A nanobody against a DUF952 domain-containing protein from Cytophagales

The surface that this nanobody covered on the Cytophagales DUF952 domain-containing protein was a patch of tyrosine, histidine and phenylalanine rings, bordered by an acidic helix and several arginines. All structures and binding effects described here were computed, and none was measured.

Target sequence: MLYRIAQPADWQQAQDTGFFASADLTAEGFIHASELAQVLETARLYYRNSPDAVLLEVPEKGLAAAGVRVEREWAAGRQAWFPHVFGRIPLASISRCWPFPVAPDGSAQLPPELG

Starting nanobody: QVQLQESGGGLVQAGGSLRLSCTTSGFTFSAASLSWFRQAPGEEREFVGAIVDISNSLDYADSVKGRFTISRDNAKNTFYLQMNSLKTEDTAVYYCAKAKDWESMFQPGGIDYWGQGTQVTVSS

Predicted complex (target, then binder):
């Protein structure tokens, strides 16, 4: 099960077009995603002061069925393996979405359904 | 071809200010993850601060928080470091850096491209 913190503009664009994409797909060739256990540290490091962010749940089975490749790759700055999604994420492959406000210090809380 | 060129370094008295510039080409500037690093003599390169492209989140090393400010000008493809209240321990070569990806931008090992560096010297 993959998770993605998304800015509201990217999430709105996914709802309008049927596909989630963000600047990292264009710039780096893949969408950065997280395992559940990686979500809060990702928020703290990269999403400081994001009061309108959302958390997207993305089942890997849905991505595989849509032909979207997922690989766990080494992230040197995190010294851990992280899921990378090599293509746009179809809206139909996003199973749940929650408000996920990230404070100026990077603190956030997982939705109750995941905690 | 990715290019990064720093400028604006020099000699300044403690308590003074400098503004460093990094002029860039060969990539989509507004979508890039860019960082400032510095290296004092005999030290390893250390992280100074970054702007995360995916969120526009700003992050700074604890030693420079409240004194240094990062900004960028997308029209000029230029990345800035405003350094205020400079201390002698800020003396270093300052590097503009482009990471492979935003997950890797806080460590030297995650950097694909470095500028040539600009010397900042803070005298007492």
């Amino acid at each position: 099960m993959l998770y993605r913190i998304a800015q509201p503009a990217d999430w709105q664009q996914a709802q309008d077009t049927g596909f989630f994409a963000s600047a990292d797909l264009t710039a780096e060739g893949f969408i950065h995603a997280s395992e559940l256990a990686q979500v809060l540290e990702t928020a703290r490091l990269y999403y400081r002061n994001s009061p309108d962010a959302v958390l997207l749940e993305v089942p890997e089975k849905g991505l595989a069925a849509a032909g979207v490749r997922v690989e766990r790759e080494w992230a040197a700055g995190r010294q851990a393996w992280f899921p990378h999604v090599f293509g746009r994420i179809p809206l139909a492959s996003i199973s749940r979405c929650w408000p996920f406000p990230v404070a100026p210090d990077g603190s956030a809380q997982l939705p109750p359904e995941l905690g | 071809q990715v290019q990064l060129q720093e400028s604006g370094g020099g000699l300044v008295q403690a308590g003074g200010s400098l503004r460093l510039s990094c002029t860039t080409s060969g990539f989509t500037f507004s979508a890039a993850s860019l960082s400032w690093f510095r290296q004092a003599p005999g030290e390893e390169r250390e992280f100074v601060g970054a702007i995360v492209d995916i969120s526009n989140s700003l992050d700074y090393a604890d030693s420079v928080k409240g004194r240094f400010t990062i900004s960028r000008d997308n029209a000029k493809n230029t990345f800035y470091l405003q350094m205020n209240s400079l201390k002698t321990e800020d003396t270093a070569v300052y590097y503009c850096a482009k990471a492979k990806d935003w997950e890797s931008m806080f460590q030297p090992g995650g950097i694909d491209y470095w500028g040539q560096g600009t010397q900042v010297t803070v005298s007492s």

Numbering runs sequentially along each chain, without an antibody scheme. At the start, CDR2 lay along target Tyr46, Tyr47 and Arg48, while CDR3 gathered around target His32 and Tyr46. Each variant was made from, and compared with, the best design so far, called the parent. Only an improvement replaced the parent.

The first variant combined Ser33Thr, Ile54Leu and Phe106Ile. Binder Ser33 had grazed target Glu28, Ile54 had rested against target Arg4, Ser22, Ala23, Asp24 and Tyr47, and Phe106 against target Tyr46. Predicted binding was far weaker. No reliable pose emerged, so no single mutation could be blamed.

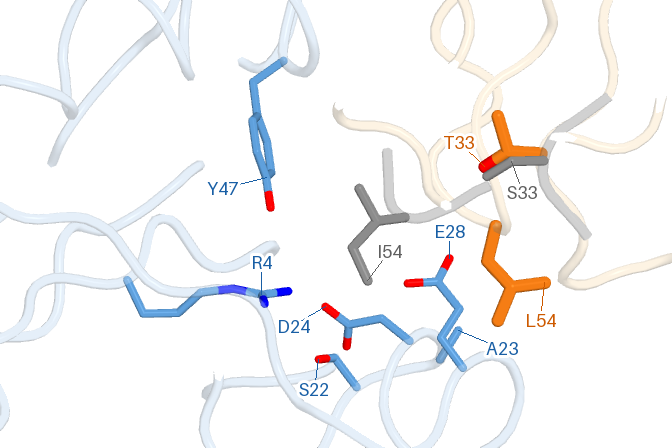
Ile54Leu and Ser33Thr are laid onto the parent's pose near target Asp24, Glu28 and Tyr47, with old side chains gray, new ones orange and target residues blue. These views use one predicted model apiece and draw its polar contacts as dashes; a bond that most other predictions lack is treated as absent in the text.

Glu103Leu replaced a CDR3 glutamate that hydrogen-bonded to target His32 and His84 and touched Tyr46 and Phe82. It was predicted to be neutral. Leucine lost the histidine hydrogen bonds but kept the packing and a backbone bond to target Tyr46, suggesting that the carboxylate was dispensable here.

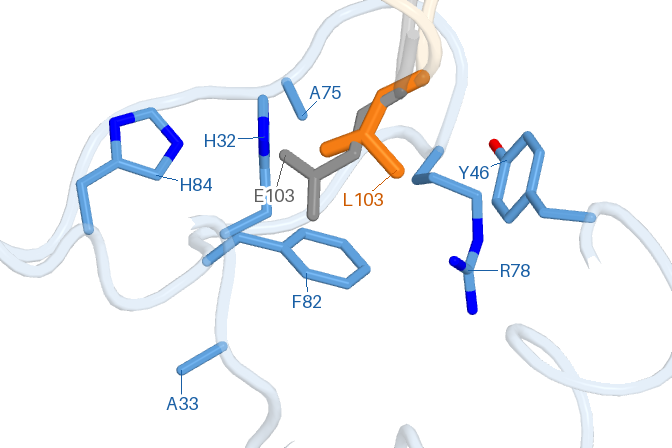
Glu103Leu is shown among target His32, Tyr46, Phe82 and His84.

Val52Lys, Asp101Lys and Glu103Arg altered the CDR2 valine on target Tyr46 and the CDR3 acids around target His32. The modelled interface deteriorated severely, leaving no dependable pose. Long cationic side chains may have been hard to bury, even near an acidic helix.

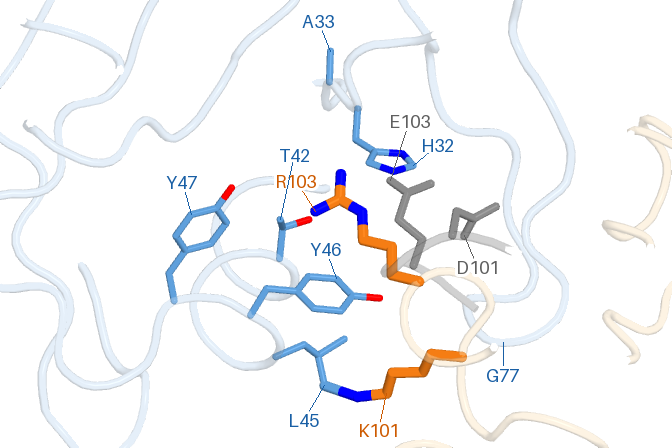
Glu103Arg and Asp101Lys appear with target His32, Tyr46 and Tyr47.

Ile54Val shortened the CDR2 side chain lying between target Arg4, Tyr47 and the stretch from Ser22 to Asp24. This variant was predicted to bind far more tightly and became the parent. Valine retained target Ala23, Asp24 and Tyr47, and binder Asp53 now reached Ala23 and Asp24 too. Removing a methyl group probably let the loop settle better, although binder Trp102 lost its hydrogen bonds to target Asp24 and Glu28.

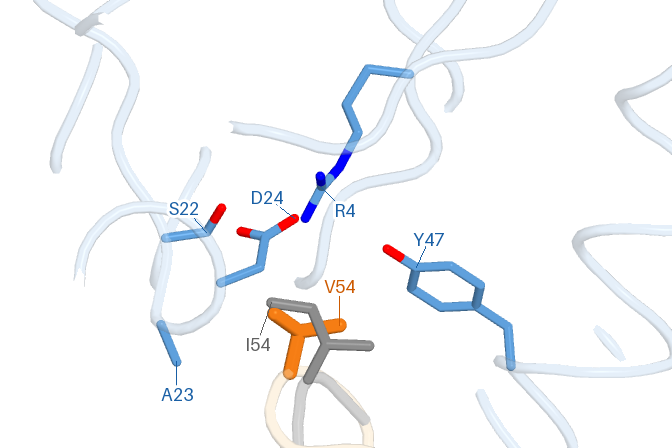
Ile54Val is shown with target Arg4, Ser22, Ala23, Asp24 and Tyr47.

Glu103Phe removed a glutamate that now touched target Ala75, Arg78 and Phe82 and bonded to His84. The variant was expected to be a weaker binder. The ring added contact with target His32 and Tyr46, but CDR2 lost some packing on Ala23, Asp24 and Tyr46. In this parent, fitting the ring may have disturbed the other loop.

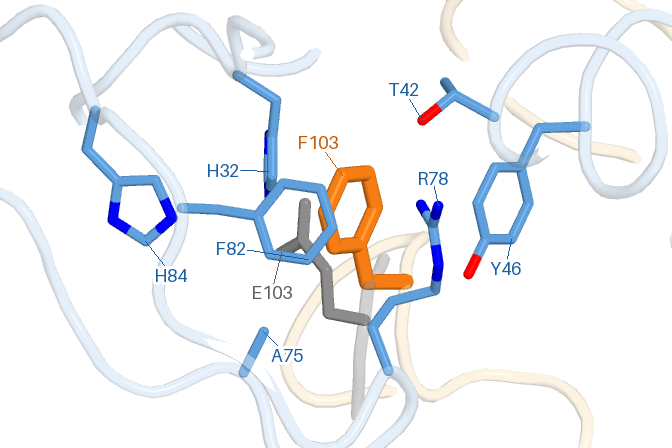
Glu103Phe appears among target His32, Tyr46, Arg78 and Phe82.

Val54Ile, Trp102Phe and Glu103Phe changed the valine beside target Ala23, the glutamate bonded to target His84, and a CDR3 tryptophan lodged against target Asp24, His32, Tyr46 and Tyr47. The combination was predicted to be strongly deleterious. It could not be placed reliably; restoring isoleucine plausibly contributed, but that effect was not isolated.

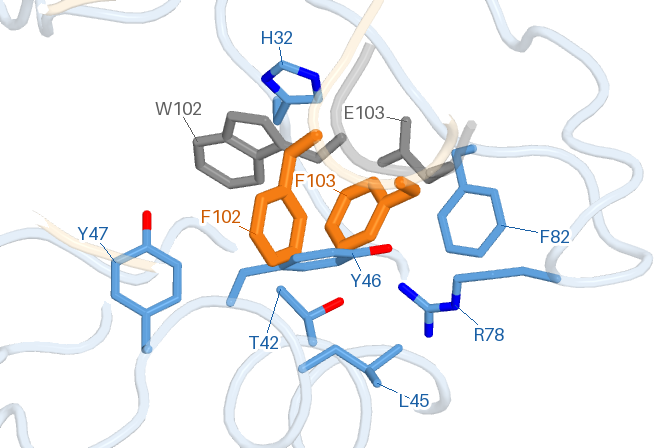
Glu103Phe and Trp102Phe are laid onto the parent's pose near target His32, Tyr46 and Phe82.

Asp53Ala, Ser55Glu and Phe106Ser came together. Binder Asp53 had touched target Ala23 and Asp24, Ser55 had hydrogen-bonded to the target Tyr46 backbone, and Phe106 had covered target Leu45 and Tyr46. Predicted binding was much weaker, with no trustworthy pose. Losing either the serine's bond or the aromatic cover could have been responsible.

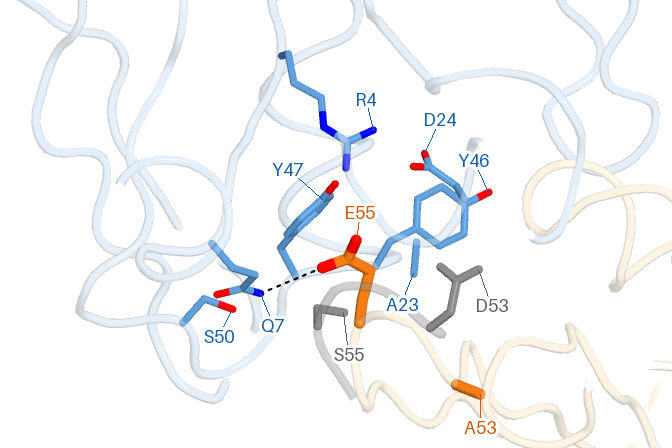
Ser55Glu and Asp53Ala appear with target Gln7, Ala23, Asp24 and Tyr46.

Trp102Phe alone shrank the ring set against target Asp24, His32, Tyr46 and Tyr47. The modelled interface deteriorated sharply. Phenylalanine gained a backbone bond to target Glu28 but no longer reached Tyr47, and CDR2 traded some packing for contact with target Gln7. With these neighbours, the smaller ring perhaps left the site underfilled.

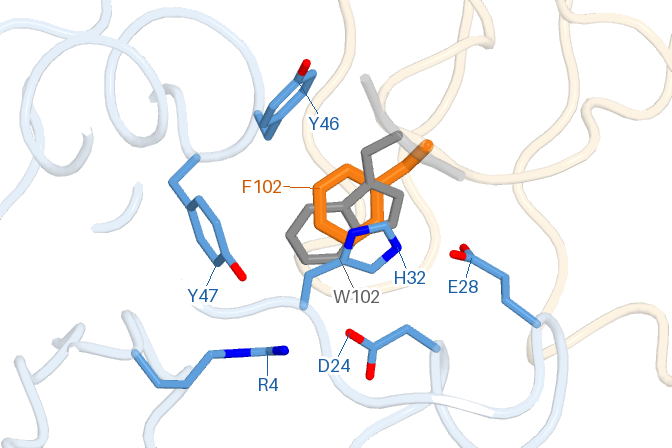
Trp102Phe is shown with target Asp24, Glu28, His32, Tyr46 and Tyr47.

Thr28Asp and Ala32Gly, at CDR1 positions skimming target Thr26 and Ala27, accompanied Ser57Arg, at a CDR2 serine bonded to the target Arg48 backbone. The result was expected to be a far weaker binder. Its placement was uncertain, though arginine may have been too large for the serine's close approach.

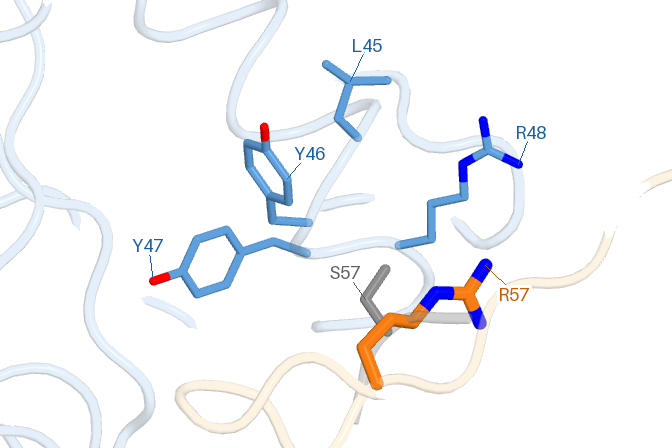
Ser57Arg appears beside target Leu45, Tyr46, Tyr47 and Arg48.

Ser55Tyr, Asp59Tyr and Glu103Ala replaced side chains that, respectively, bonded to the target Tyr46 backbone, formed a salt bridge with target Arg48 and bonded to target His84. This variant was predicted to bind much more weakly. No credible pose remained, possibly because bulky rings had displaced short polar groups in CDR2.

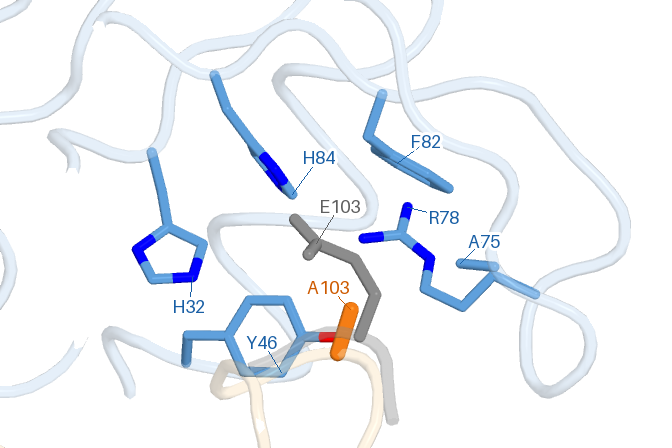
Glu103Ala is laid onto the parent's pose near target His32, Phe82 and His84.

Thr28Ser, Leu58Trp and Phe106Met changed residues that brushed target Thr26 and Arg48, along with the ring over target Leu45 and Tyr46. Together they were predicted to be highly deleterious. Without a reliable pose, the contacts offered no explanation.

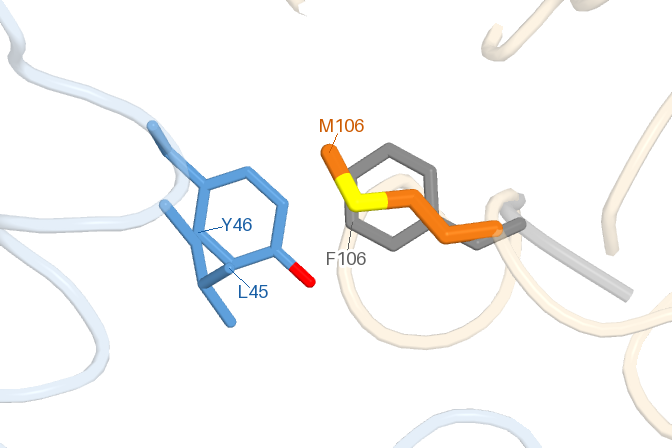
Phe106Met is shown beside target Leu45 and Tyr46.

Asp53Ala, Trp102Phe and Glu103Phe replaced an aspartate near target Glu28, the tryptophan against target His32 and the glutamate bonded to target His84. The modelled interface improved, and all three were carried forward. Ala53 only grazed target Ala23, Phe102 met target Asp24, His32 and Tyr46, and Phe103 spanned target His32, Tyr46, Ala75, Arg78 and Phe82. Binder Ala31 gained packing on the acidic helix, while Asp59 lost its salt bridge. Each phenylalanine had been unfavorable alone, so the mutations apparently depended on one another. Relief of charge repulsion may have helped, but Asp53Ala was not tested separately.

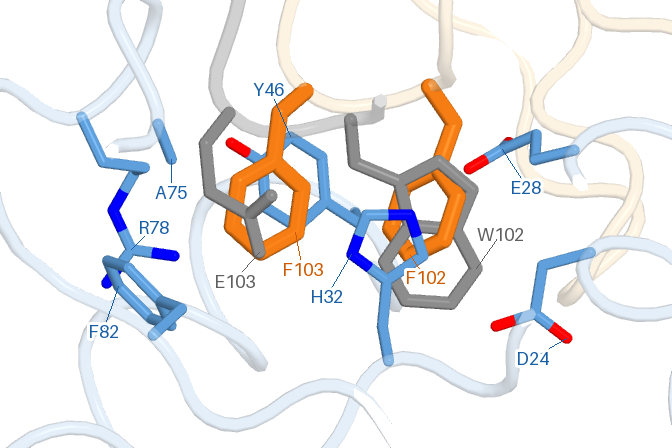
Glu103Phe and Trp102Phe appear among target Asp24, His32, Tyr46 and Phe82.

Ser55Ile replaced a serine that touched target Tyr47, bonded to the Tyr46 backbone and, through its own backbone, bonded to target Gln7. Predicted binding was far weaker, and no pose was convincing. A branched hydrocarbon cannot supply the hydroxyl's hydrogen bond, and it probably crowded the site too.

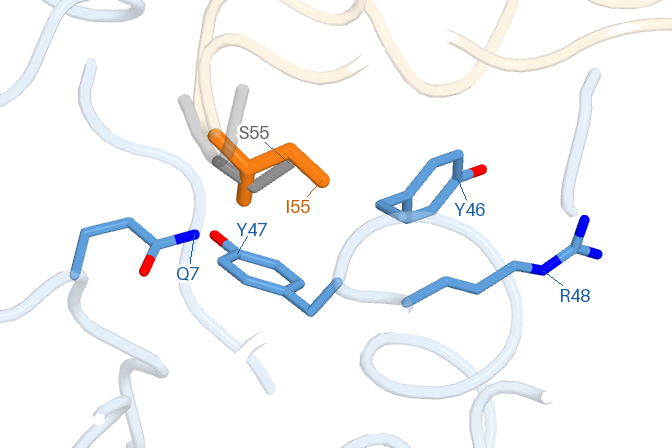
Ser55Ile is shown with target Gln7, Tyr46, Tyr47 and Arg48.

Ala32Met lengthened a CDR1 residue that scarcely reached target Ala27. Predicted binding was essentially unchanged. Methionine found no lasting contact and binder Thr28 lost its packing on target Thr26, suggesting that this edge contributed little.

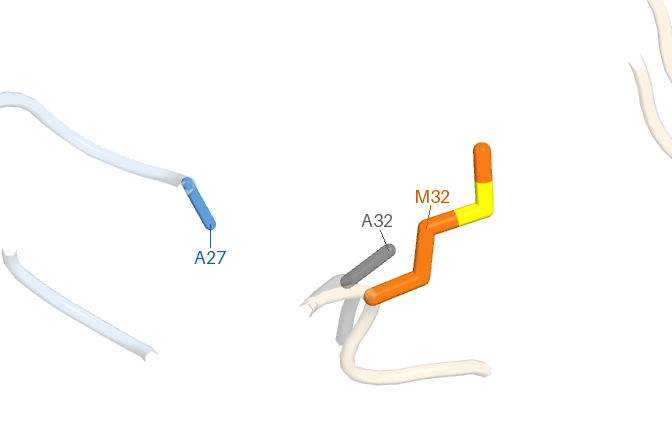
Ala32Met appears with target Ala27.

Ser55Asp, Phe102Trp and Ser104Leu altered the serine bonded to target Tyr46, the ring against target Asp24 and His32, and a CDR3 serine without a steady partner. The modelled interface deteriorated greatly. No reliable pose was found, which was consistent with a need for Ser55, although the other mutations may have shared the blame.

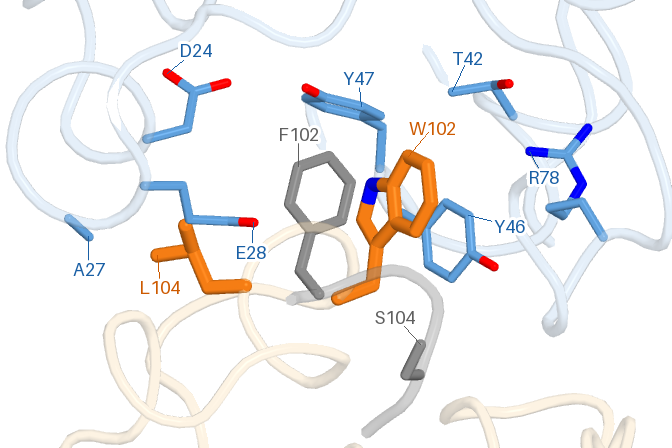
Phe102Trp and Ser104Leu are shown with target Asp24, Glu28, Tyr46 and Arg78.

Phe103Tyr added a hydroxyl to the ring lying among target His32, Tyr46, Ala75, Arg78 and Phe82. The mutation was predicted to be neutral. Tyrosine kept all those partners except Ala75, and its hydroxyl seemingly found nothing useful to do.

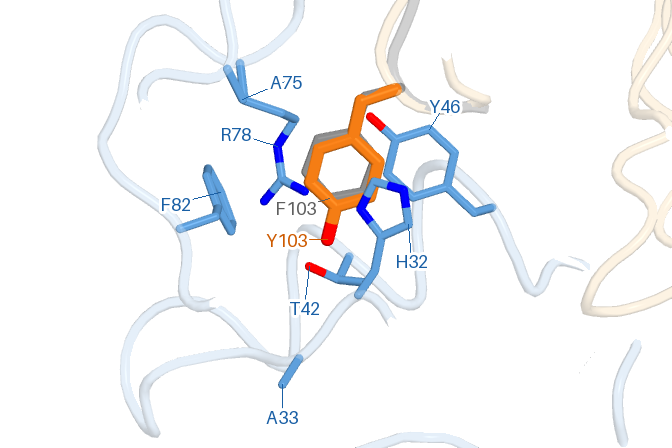
Phe103Tyr appears among target His32, Tyr46, Arg78 and Phe82.

Phe103Leu exchanged the same ring for a smaller, aliphatic side chain. Expected binding stayed about level, so phenylalanine was retained. Leucine held target His32, Tyr46 and Phe82, and binder Asp59 regained its salt bridge. Hydrophobic packing, with or without a ring, appeared sufficient here.

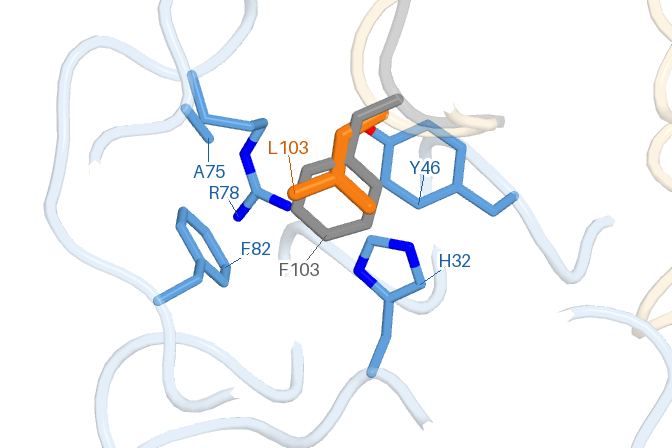
Phe103Leu is shown with target His32, Tyr46 and Phe82.

Ser104Asp put an acid at a CDR3 position that had no persistent target contact. It was predicted to be beneficial and was kept. Aspartate hydrogen-bonded to the target Gly77 backbone, while binder Asp101 gained a bond to target His32 and the Phe103 backbone gained one to target Tyr46. Carboxylates pair well with backbone amides, and this one probably steadied the loop.

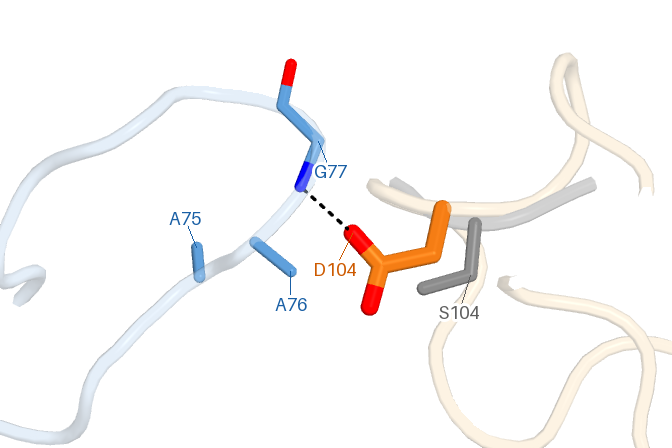
Ser104Asp appears beside target Ala75, Ala76 and Gly77.

The best design overall carried Asp53Ala, Ile54Val, Trp102Phe, Glu103Phe and Ser104Asp. It had a confidently modelled interface and was predicted to bind far more tightly than the start.

Final nanobody: QVQLQESGGGLVQAGGSLRLSCTTSGFTFSAASLSWFRQAPGEEREFVGAIVAVSNSLDYADSVKGRFTISRDNAKNTFYLQMNSLKTEDTAVYYCAKAKDFFDMFQPGGIDYWGQGTQVTVSS

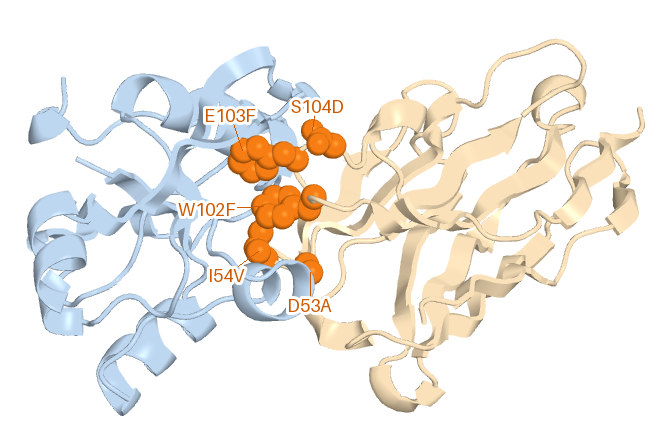
The whole final complex shows the target in pale blue and the binder in pale orange, with side chains that differ from the start as orange spheres.

The predictions favored hydrophobic CDR3 side chains against target His32, Tyr46 and Phe82, with short polar residues anchored to the target's backbone around them. Binder Phe102 was favored only in company with Ala53 and a hydrophobic residue at 103, where phenylalanine, tyrosine and leucine served about equally. The clearest individual gains came from valine at 54, against target Ala23, Asp24 and Tyr47, and aspartate at 104, reaching target Gly77.

They also favored keeping binder Ser55, since every variant that replaced it fared far worse. Binder Ser57 and Asp59 at target Arg48, and Phe106 on target Tyr46, looked worth preserving, though they were changed only in combinations. The things to avoid were extra bulk at binder positions 54 and 55, several basic side chains introduced together into the aromatic patch, and changing the ring at 102 without regard to its neighbours.